A design review of a minibinder against a bacterial NUDIX hydrolase

The starting design is a 66-residue, three-helix minibinder that lies against a bacterial NUDIX hydrolase mainly through its third helix. All structures and binding outcomes here are computed predictions, and none comes from an experiment.

Target sequence: MARMSAGILLYRRRGTEVEVLLVHPGGPFWRNKDAGSWQIPKGLIEPGEEPSAAARREVEEELGIRLTGELHRLGQLKQAGGKLVEAFASEQQVDIEAIASNRFDLEWPPRSGKIGSFPEIDEARWFALSSALPSMLASQRPLLDRLADYLRSGDDSRSRLER

Starting binder sequence: MREEFEKILEKYFEYMKKSGLEEEAEEMRAAFGSFPSDEKKYRKRADAMLDSIELILAEHGLEPLD

Folding the sequences together gives this model.
């Protein structure tokens, strides 16, 4: 079984500012966590699935939305446990009020025999690119610079001297 | 395979215990014992637990293993 996920750093432009969409994981371990707890929406890649297809599928399912934009690869991240995440960027407006999360079951409290039902994502929020860093899971923080580089390169995308 | 995730999680639980996070490790170990038998759902829960471990380590200034 591959330990690979794919995810999308969704962004939008607000005047001269760029905002990124991050999600807060649901469940009792995350309930009282804020700083360092926010992540890009992502999910596991299925066997034989292309990373960009997995990213689109998982993010659409996780947020209950339809993605219409192109995906640009931001590269791979290494997270705890040797987990690899293929990250993409996509410009997309998302109505955070319309997000509908899948749920999961977990015995909670531990060893109680009680099964709770929790959302996989309990909140989605737009963060200013300039201030998102402390909210993000540490291993994912490099994505902010990669997005900034991508956006700057797009602004300077006139062909390098072909002549 | 479930066995691979179990080995990784146990390694992290031991690291947490040796690093002064015994209560956190025991809580996570107990919760891990309640993970579903369905392979796909199990993989999602195990993956999410690794994210939780990463956050706890970062909160305490600890580097992840490997």
């Amino acid at each position: 079984m591959a330990r690979m996920s794919a995810g999308i750093l969704l962004y939008r432009r607000r005047g001269t500012e760029v905002e990124v969409l991050l999600v807060h994981p649901g469940g009792p371990f995350w309930r009282n966590k804020d700083a360092g707890s926010w992540q890009i929406p992502k999910g596991l890649i299925e066997p034989g699935e292309e990373p960009s297809a997995a990213a689109r599928r998982e993010v659409e399912e996780e947020l209950g939305i339809r993605l219409t934009g192109e995906l640009h690869r931001l590269g791979q991240l290494k997270q705890a446990g040797g987990k690899l995440v293929e990250a993409f960027a996509s410009e997309q407006q998302v109505d955070i009020e319309a997000i509908a999360s899948n749920r999961f079951d977990l015995e909670w409290p531990p060893r109680s025999g009680k099964i709770g039902s929790f959302p996989e994502i309990d909140e989605a929020r737009w963060f200013a690119l300039s201030s998102a860093l402390p909210s993000m899971l540490a291993s994912q923080r490099p994505l902010l610079d990669r997005l900034a580089d991508y956006l700057r390169s797009g602004d300077d995308s006139r062909s390098r001297l072909e002549r | 395979m479930r066995e691979e995730f179990e080995k990784i999680l146990e390694k992290y639980f031991e690291y947490m215990k040796k690093s002064g996070l015994e209560e956190e490790a025991e809580e996570m170990r107990a919760a891990f014992g309640s993970f579903p038998s369905d392979e796909k759902k199990y993989r999602k829960r195990a993956d999410a637990m690794l994210d939780s471990i990463e956050l706890i380590l970062a909160e305490h200034g600890l580097e992840p293993l490997d």

On helix 3, binder D47 and D51 form salt bridges with target K42 and K83, E54 hydrogen-bonds to target A80 and S139, and L55 lies against target W30, K33, G36 and S37. Helix 2 covers target F29, P110 and R111, while helix 1 reaches target R3 and G81. Every mutation is in the binder, and each trial is compared with the parent, the best design up to that point.

Introducing E4Q and A48V in the first trial sharply lowers predicted affinity. On helix 1, the neutral glutamine gives up the salt bridge to target R3. On helix 3, V48 only grazes target F104, and binder D47 loses its backbone hydrogen bond to target K83. Either the missing charge or a shift of helix 3 could be responsible.

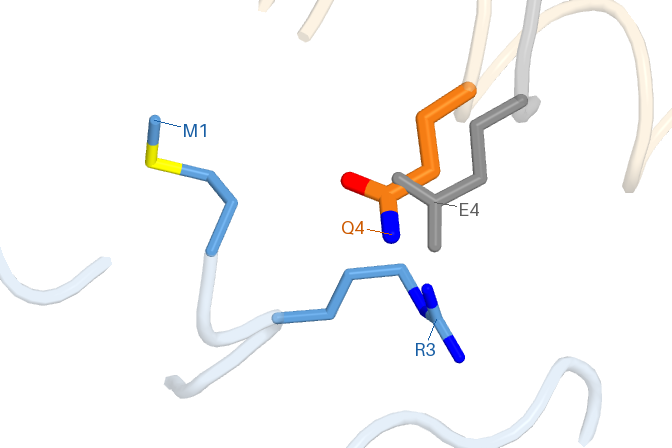
E4Q beside target M1 and R3, with the old side chain gray, the new one orange and target residues blue. In every panel, a dashed line is a polar contact in that particular model; the discussion ignores those that don't recur across predictions.

Following K40M and R45F, both on helix 3, the complex shows about the same predicted binding. Position 40 hardly reaches target E46 with either side chain. F45 keeps the arginine's contact with target F104 and adds L106, but binder S52 loses its hydrogen bond to target W30. The parent stays.

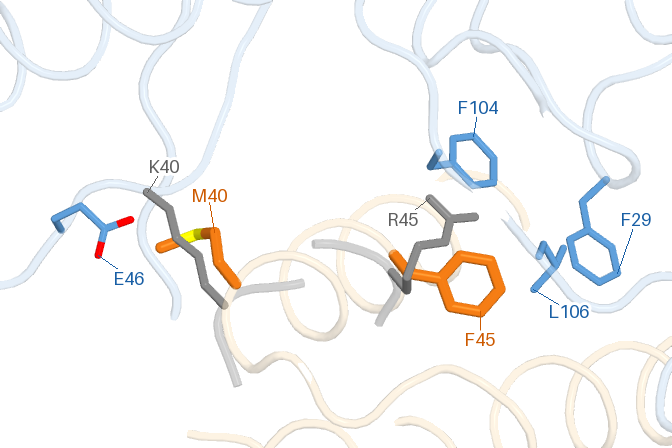
R45F and K40M with target F29, E46, F104 and L106.

The modelled interaction of the I8E variant keeps roughly the parent's strength. This helix 1 position still rests against target R3 and now touches G81, but the new acid forms no salt bridge with the arginine. The mutation is not kept.

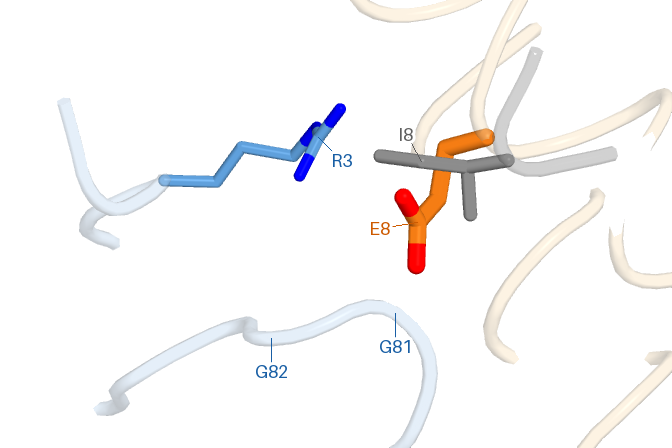
I8E with target R3, G81 and G82.

Introducing A30K and A48H lowers predicted affinity. On helix 2, K30 touches target P110 and R111 as the alanine did, but puts a positive charge near the arginine. H48 gains packing and a hydrogen bond with target W30. Repulsion may outweigh that gain, although both replacements of A48 have now appeared in weaker variants.

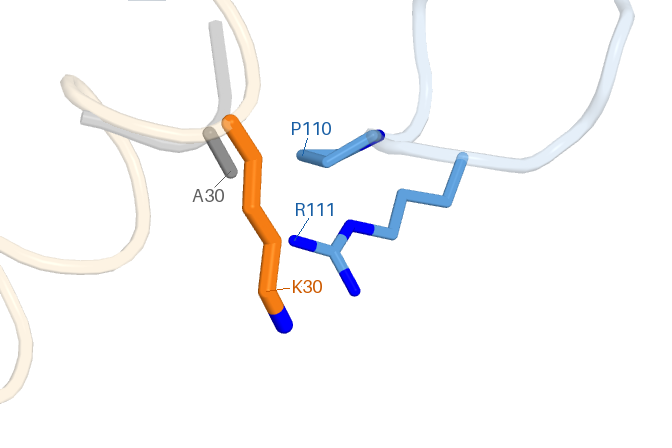
A30K with target P110 and R111.

Following L55F, the complex shows improved predicted binding. The phenylalanine keeps the leucine's contacts with target W30, K33, G36 and S37 and extends to F29, which binder F32, S52 and I56 now also touch. A broad, flat ring probably fits this aromatic patch better and helps the neighboring residues close around it. This variant becomes the parent.

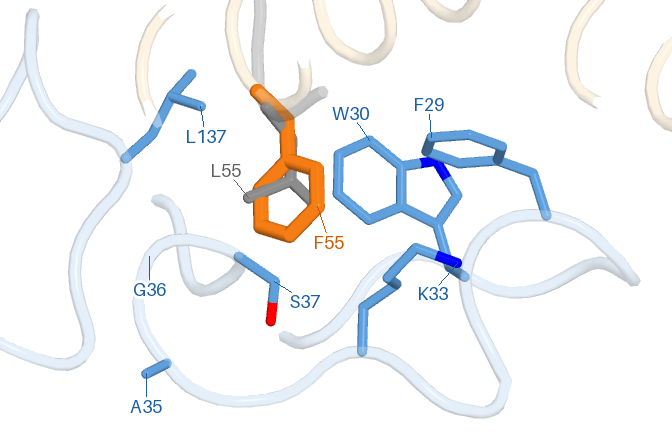
L55F among target F29, W30, K33, G36 and S37.

The I8V variant is predicted to hold the strength of the new parent. Isoleucine and valine both merely brush target G81 in these models, so shortening the side chain seems to cost little. I8 is retained.

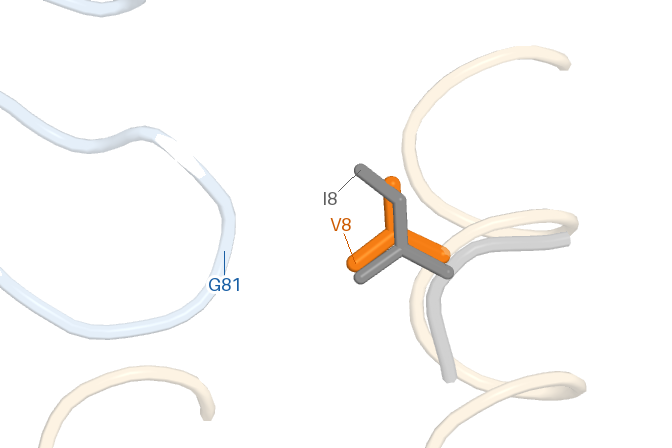
I8V near target G81.

Introducing S52A and P64D raises predicted affinity. A52 on helix 3 gives up the serine's hydrogen bond to target W30 but stays against F29. D64, in the final loop, touches target A80 as the proline did. Elsewhere, binder E27 gains a salt bridge to target K33, and D47 loses one to target K42. Alanine favors helices and suits nonpolar surroundings, which may help, but the mutations are not tested separately. Both enter the parent.

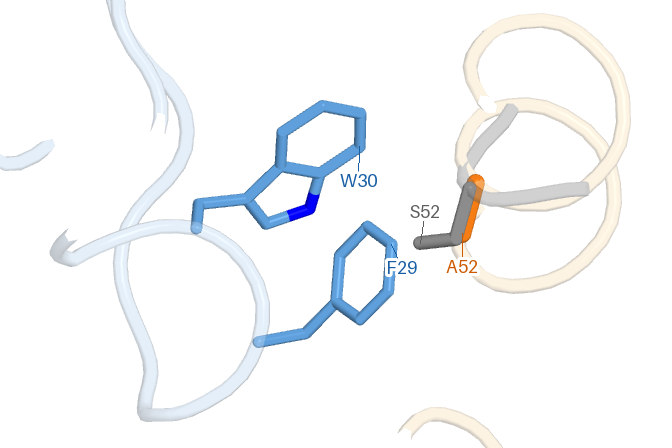
S52A beside target F29 and W30.

Following D47S, predicted binding is essentially unchanged. The aspartate's salt bridge to target K83 gives way to hydrogen bonds with the same residue, one involving backbone. A small polar group appears able to stand in for the charge, and the parent stays.

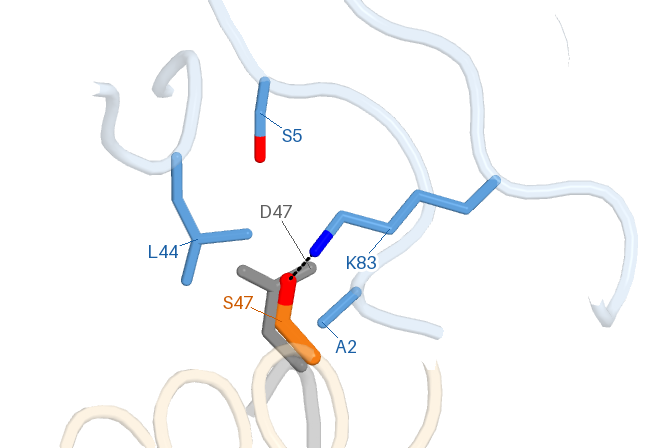
D47S with target A2, S5, L44 and K83.

The modelled interaction of the E54W, D64H variant loses strength against the parent. Tryptophan lies against target Q79, A80, L137 and S139, but lacks the glutamate's hydrogen bonds to the A80 backbone and to S139. H64 loses steady contact with the target. The missing hydrogen bonds are a plausible cause, though the loop change may contribute.

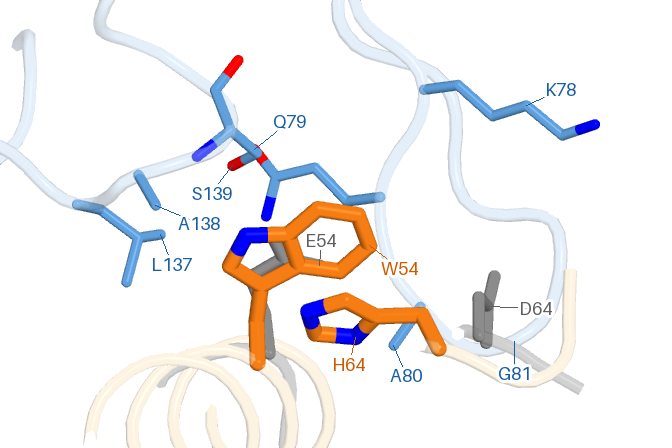
E54W and D64H with target Q79, A80, L137 and S139.

Introducing M1S and I56Y leaves predicted affinity about level. Neither residue at position 1 makes steady contact here. Y56 on helix 3 keeps the isoleucine's packing against target F29 and adds K33, without evident benefit. Neither mutation is adopted in this trial.

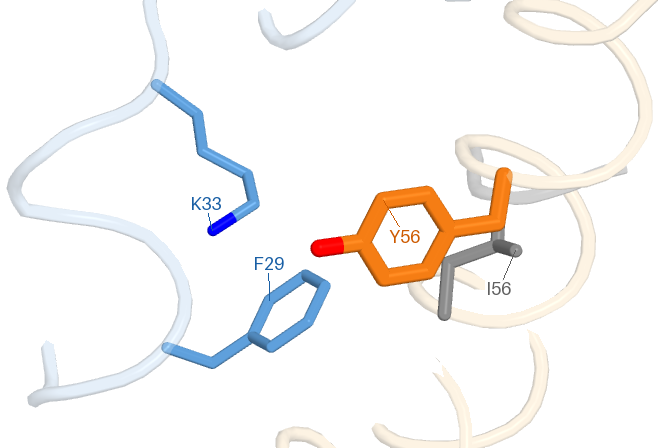
I56Y with target F29 and K33.

Following G33E, D47S and I56Y together, the complex shows improved predicted binding. On helix 2, E33 forms a salt bridge with target R111 where glycine had no steady contact. S47 again hydrogen-bonds to target K83, and Y56 now adds a hydrogen bond to the backbone of target F29. Binder E27 moves from target K33 onto W108 and P110. D47S and I56Y each appeared in neutral trials, which points toward G33E or the combination without isolating either. All three enter the parent.

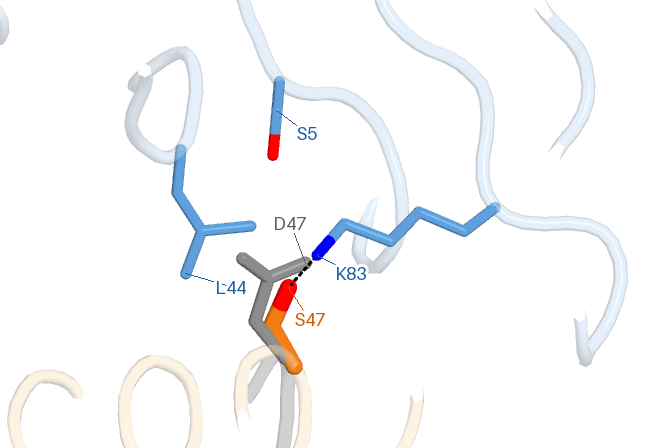
D47S with target S5, L44 and K83.

The S47L, F55H, E59Y variant is predicted to lose a great deal of strength, and its position on the target is too uncertain to read new contacts. These helix 3 mutations remove the hydroxyl beside target K83, put a smaller, more polar ring where F55 meets target W30, and remove the acid paired with target K33. Any of them could matter.

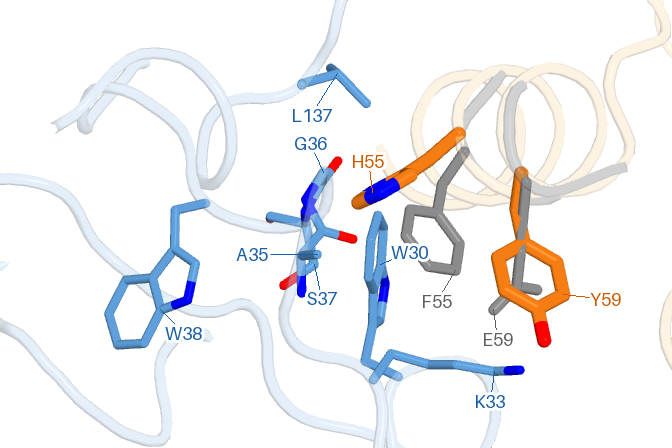
F55H and E59Y, laid onto the parent's pose, near target W30, K33, G36 and S37.

Introducing M28F and E33A on helix 2 keeps predicted affinity near the parent's. F28 rests on target F29 as the methionine did, while A33 loses the salt bridge to target R111. Either that bridge contributes little or the new ring compensates for it. The parent stays.

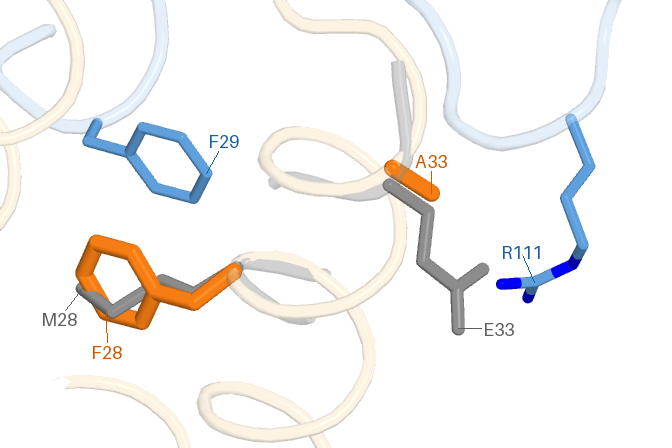
M28F and E33A with target F29 and R111.

Following F5R, predicted binding is again about the same. This helix 1 position trades packing against target A2 and R3 for a hydrogen bond to the A2 backbone, suggesting that it does not need a ring. F5 is retained.

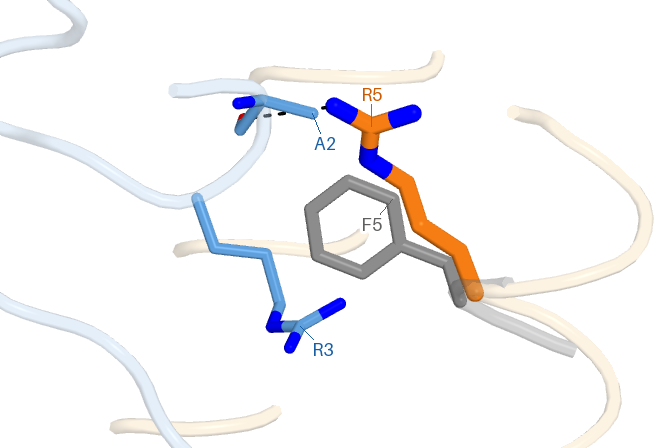
F5R beside target A2 and R3.

The modelled interaction of the R45Y, E54F variant is weaker than the parent's. Y45 stays on target F104, exchanging a salt bridge with E120 for a hydrogen bond to the D105 backbone. F54 touches target A80, L137, A138 and S139 but loses the glutamate's hydrogen bonds. An aromatic residue at 45 was tolerated earlier, so position 54 is the likelier cause.

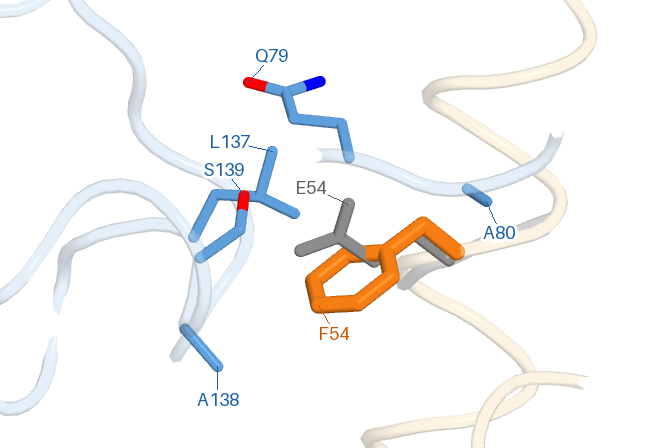
E54F with target Q79, A80, L137, A138 and S139.

Introducing F35W, A52L and E54I lowers predicted affinity. Loop position 35 only skims target L106 with either ring. L52 extends the alanine's contact with target W30 to F29 and K33, while I54 keeps packing but forfeits the hydrogen bonds to target A80 and S139. Every nonpolar replacement of E54 thus accompanies a predicted loss, though always alongside other mutations.

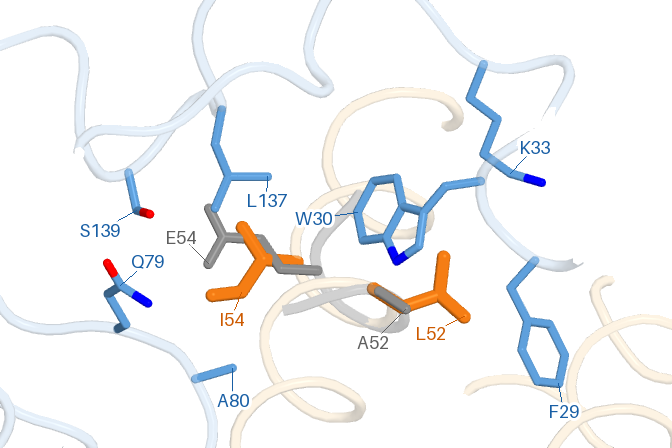
E54I and A52L with target F29, W30, K33, A80 and S139.

The best design is the one from the eleventh trial, carrying G33E, D47S, S52A, L55F, I56Y and P64D. It is predicted to bind far better than the starting design, and its interface is modelled with confidence.

Final binder sequence: MREEFEKILEKYFEYMKKSGLEEEAEEMRAAFESFPSDEKKYRKRASAMLDAIEFYLAEHGLEDLD

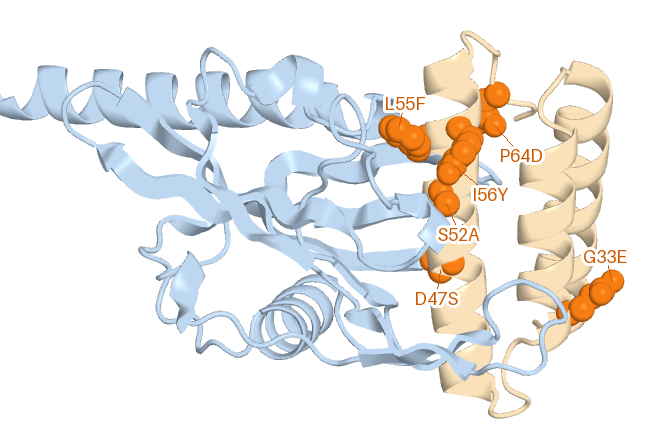
The final complex, with the target pale blue, the binder pale orange and side chains that differ from the start as orange spheres.

The predictions favor a binder whose third helix combines aromatic packing with well-placed polar groups. The clearest preference is phenylalanine at 55, against the target surface around W30 and K33, with A52 and Y56 as neighbors in the best design. Glutamate at 54 appears to be needed for hydrogen bonds to target A80 and S139. Position 47 accepts serine or aspartate beside target K83. Binder D51 pairs with target K42 and K83 throughout the comparison of start and final designs, but is never varied. Positions 5 and 8 look tolerant.

With less certainty, since the evidence comes from combined mutations, the predictions favor keeping acids at 4 and 59, opposite target R3 and K33, and a small residue at 48. They argue against a positive charge at 30 near target R111, and against trading the hydrogen bonds of E54 for nonpolar bulk.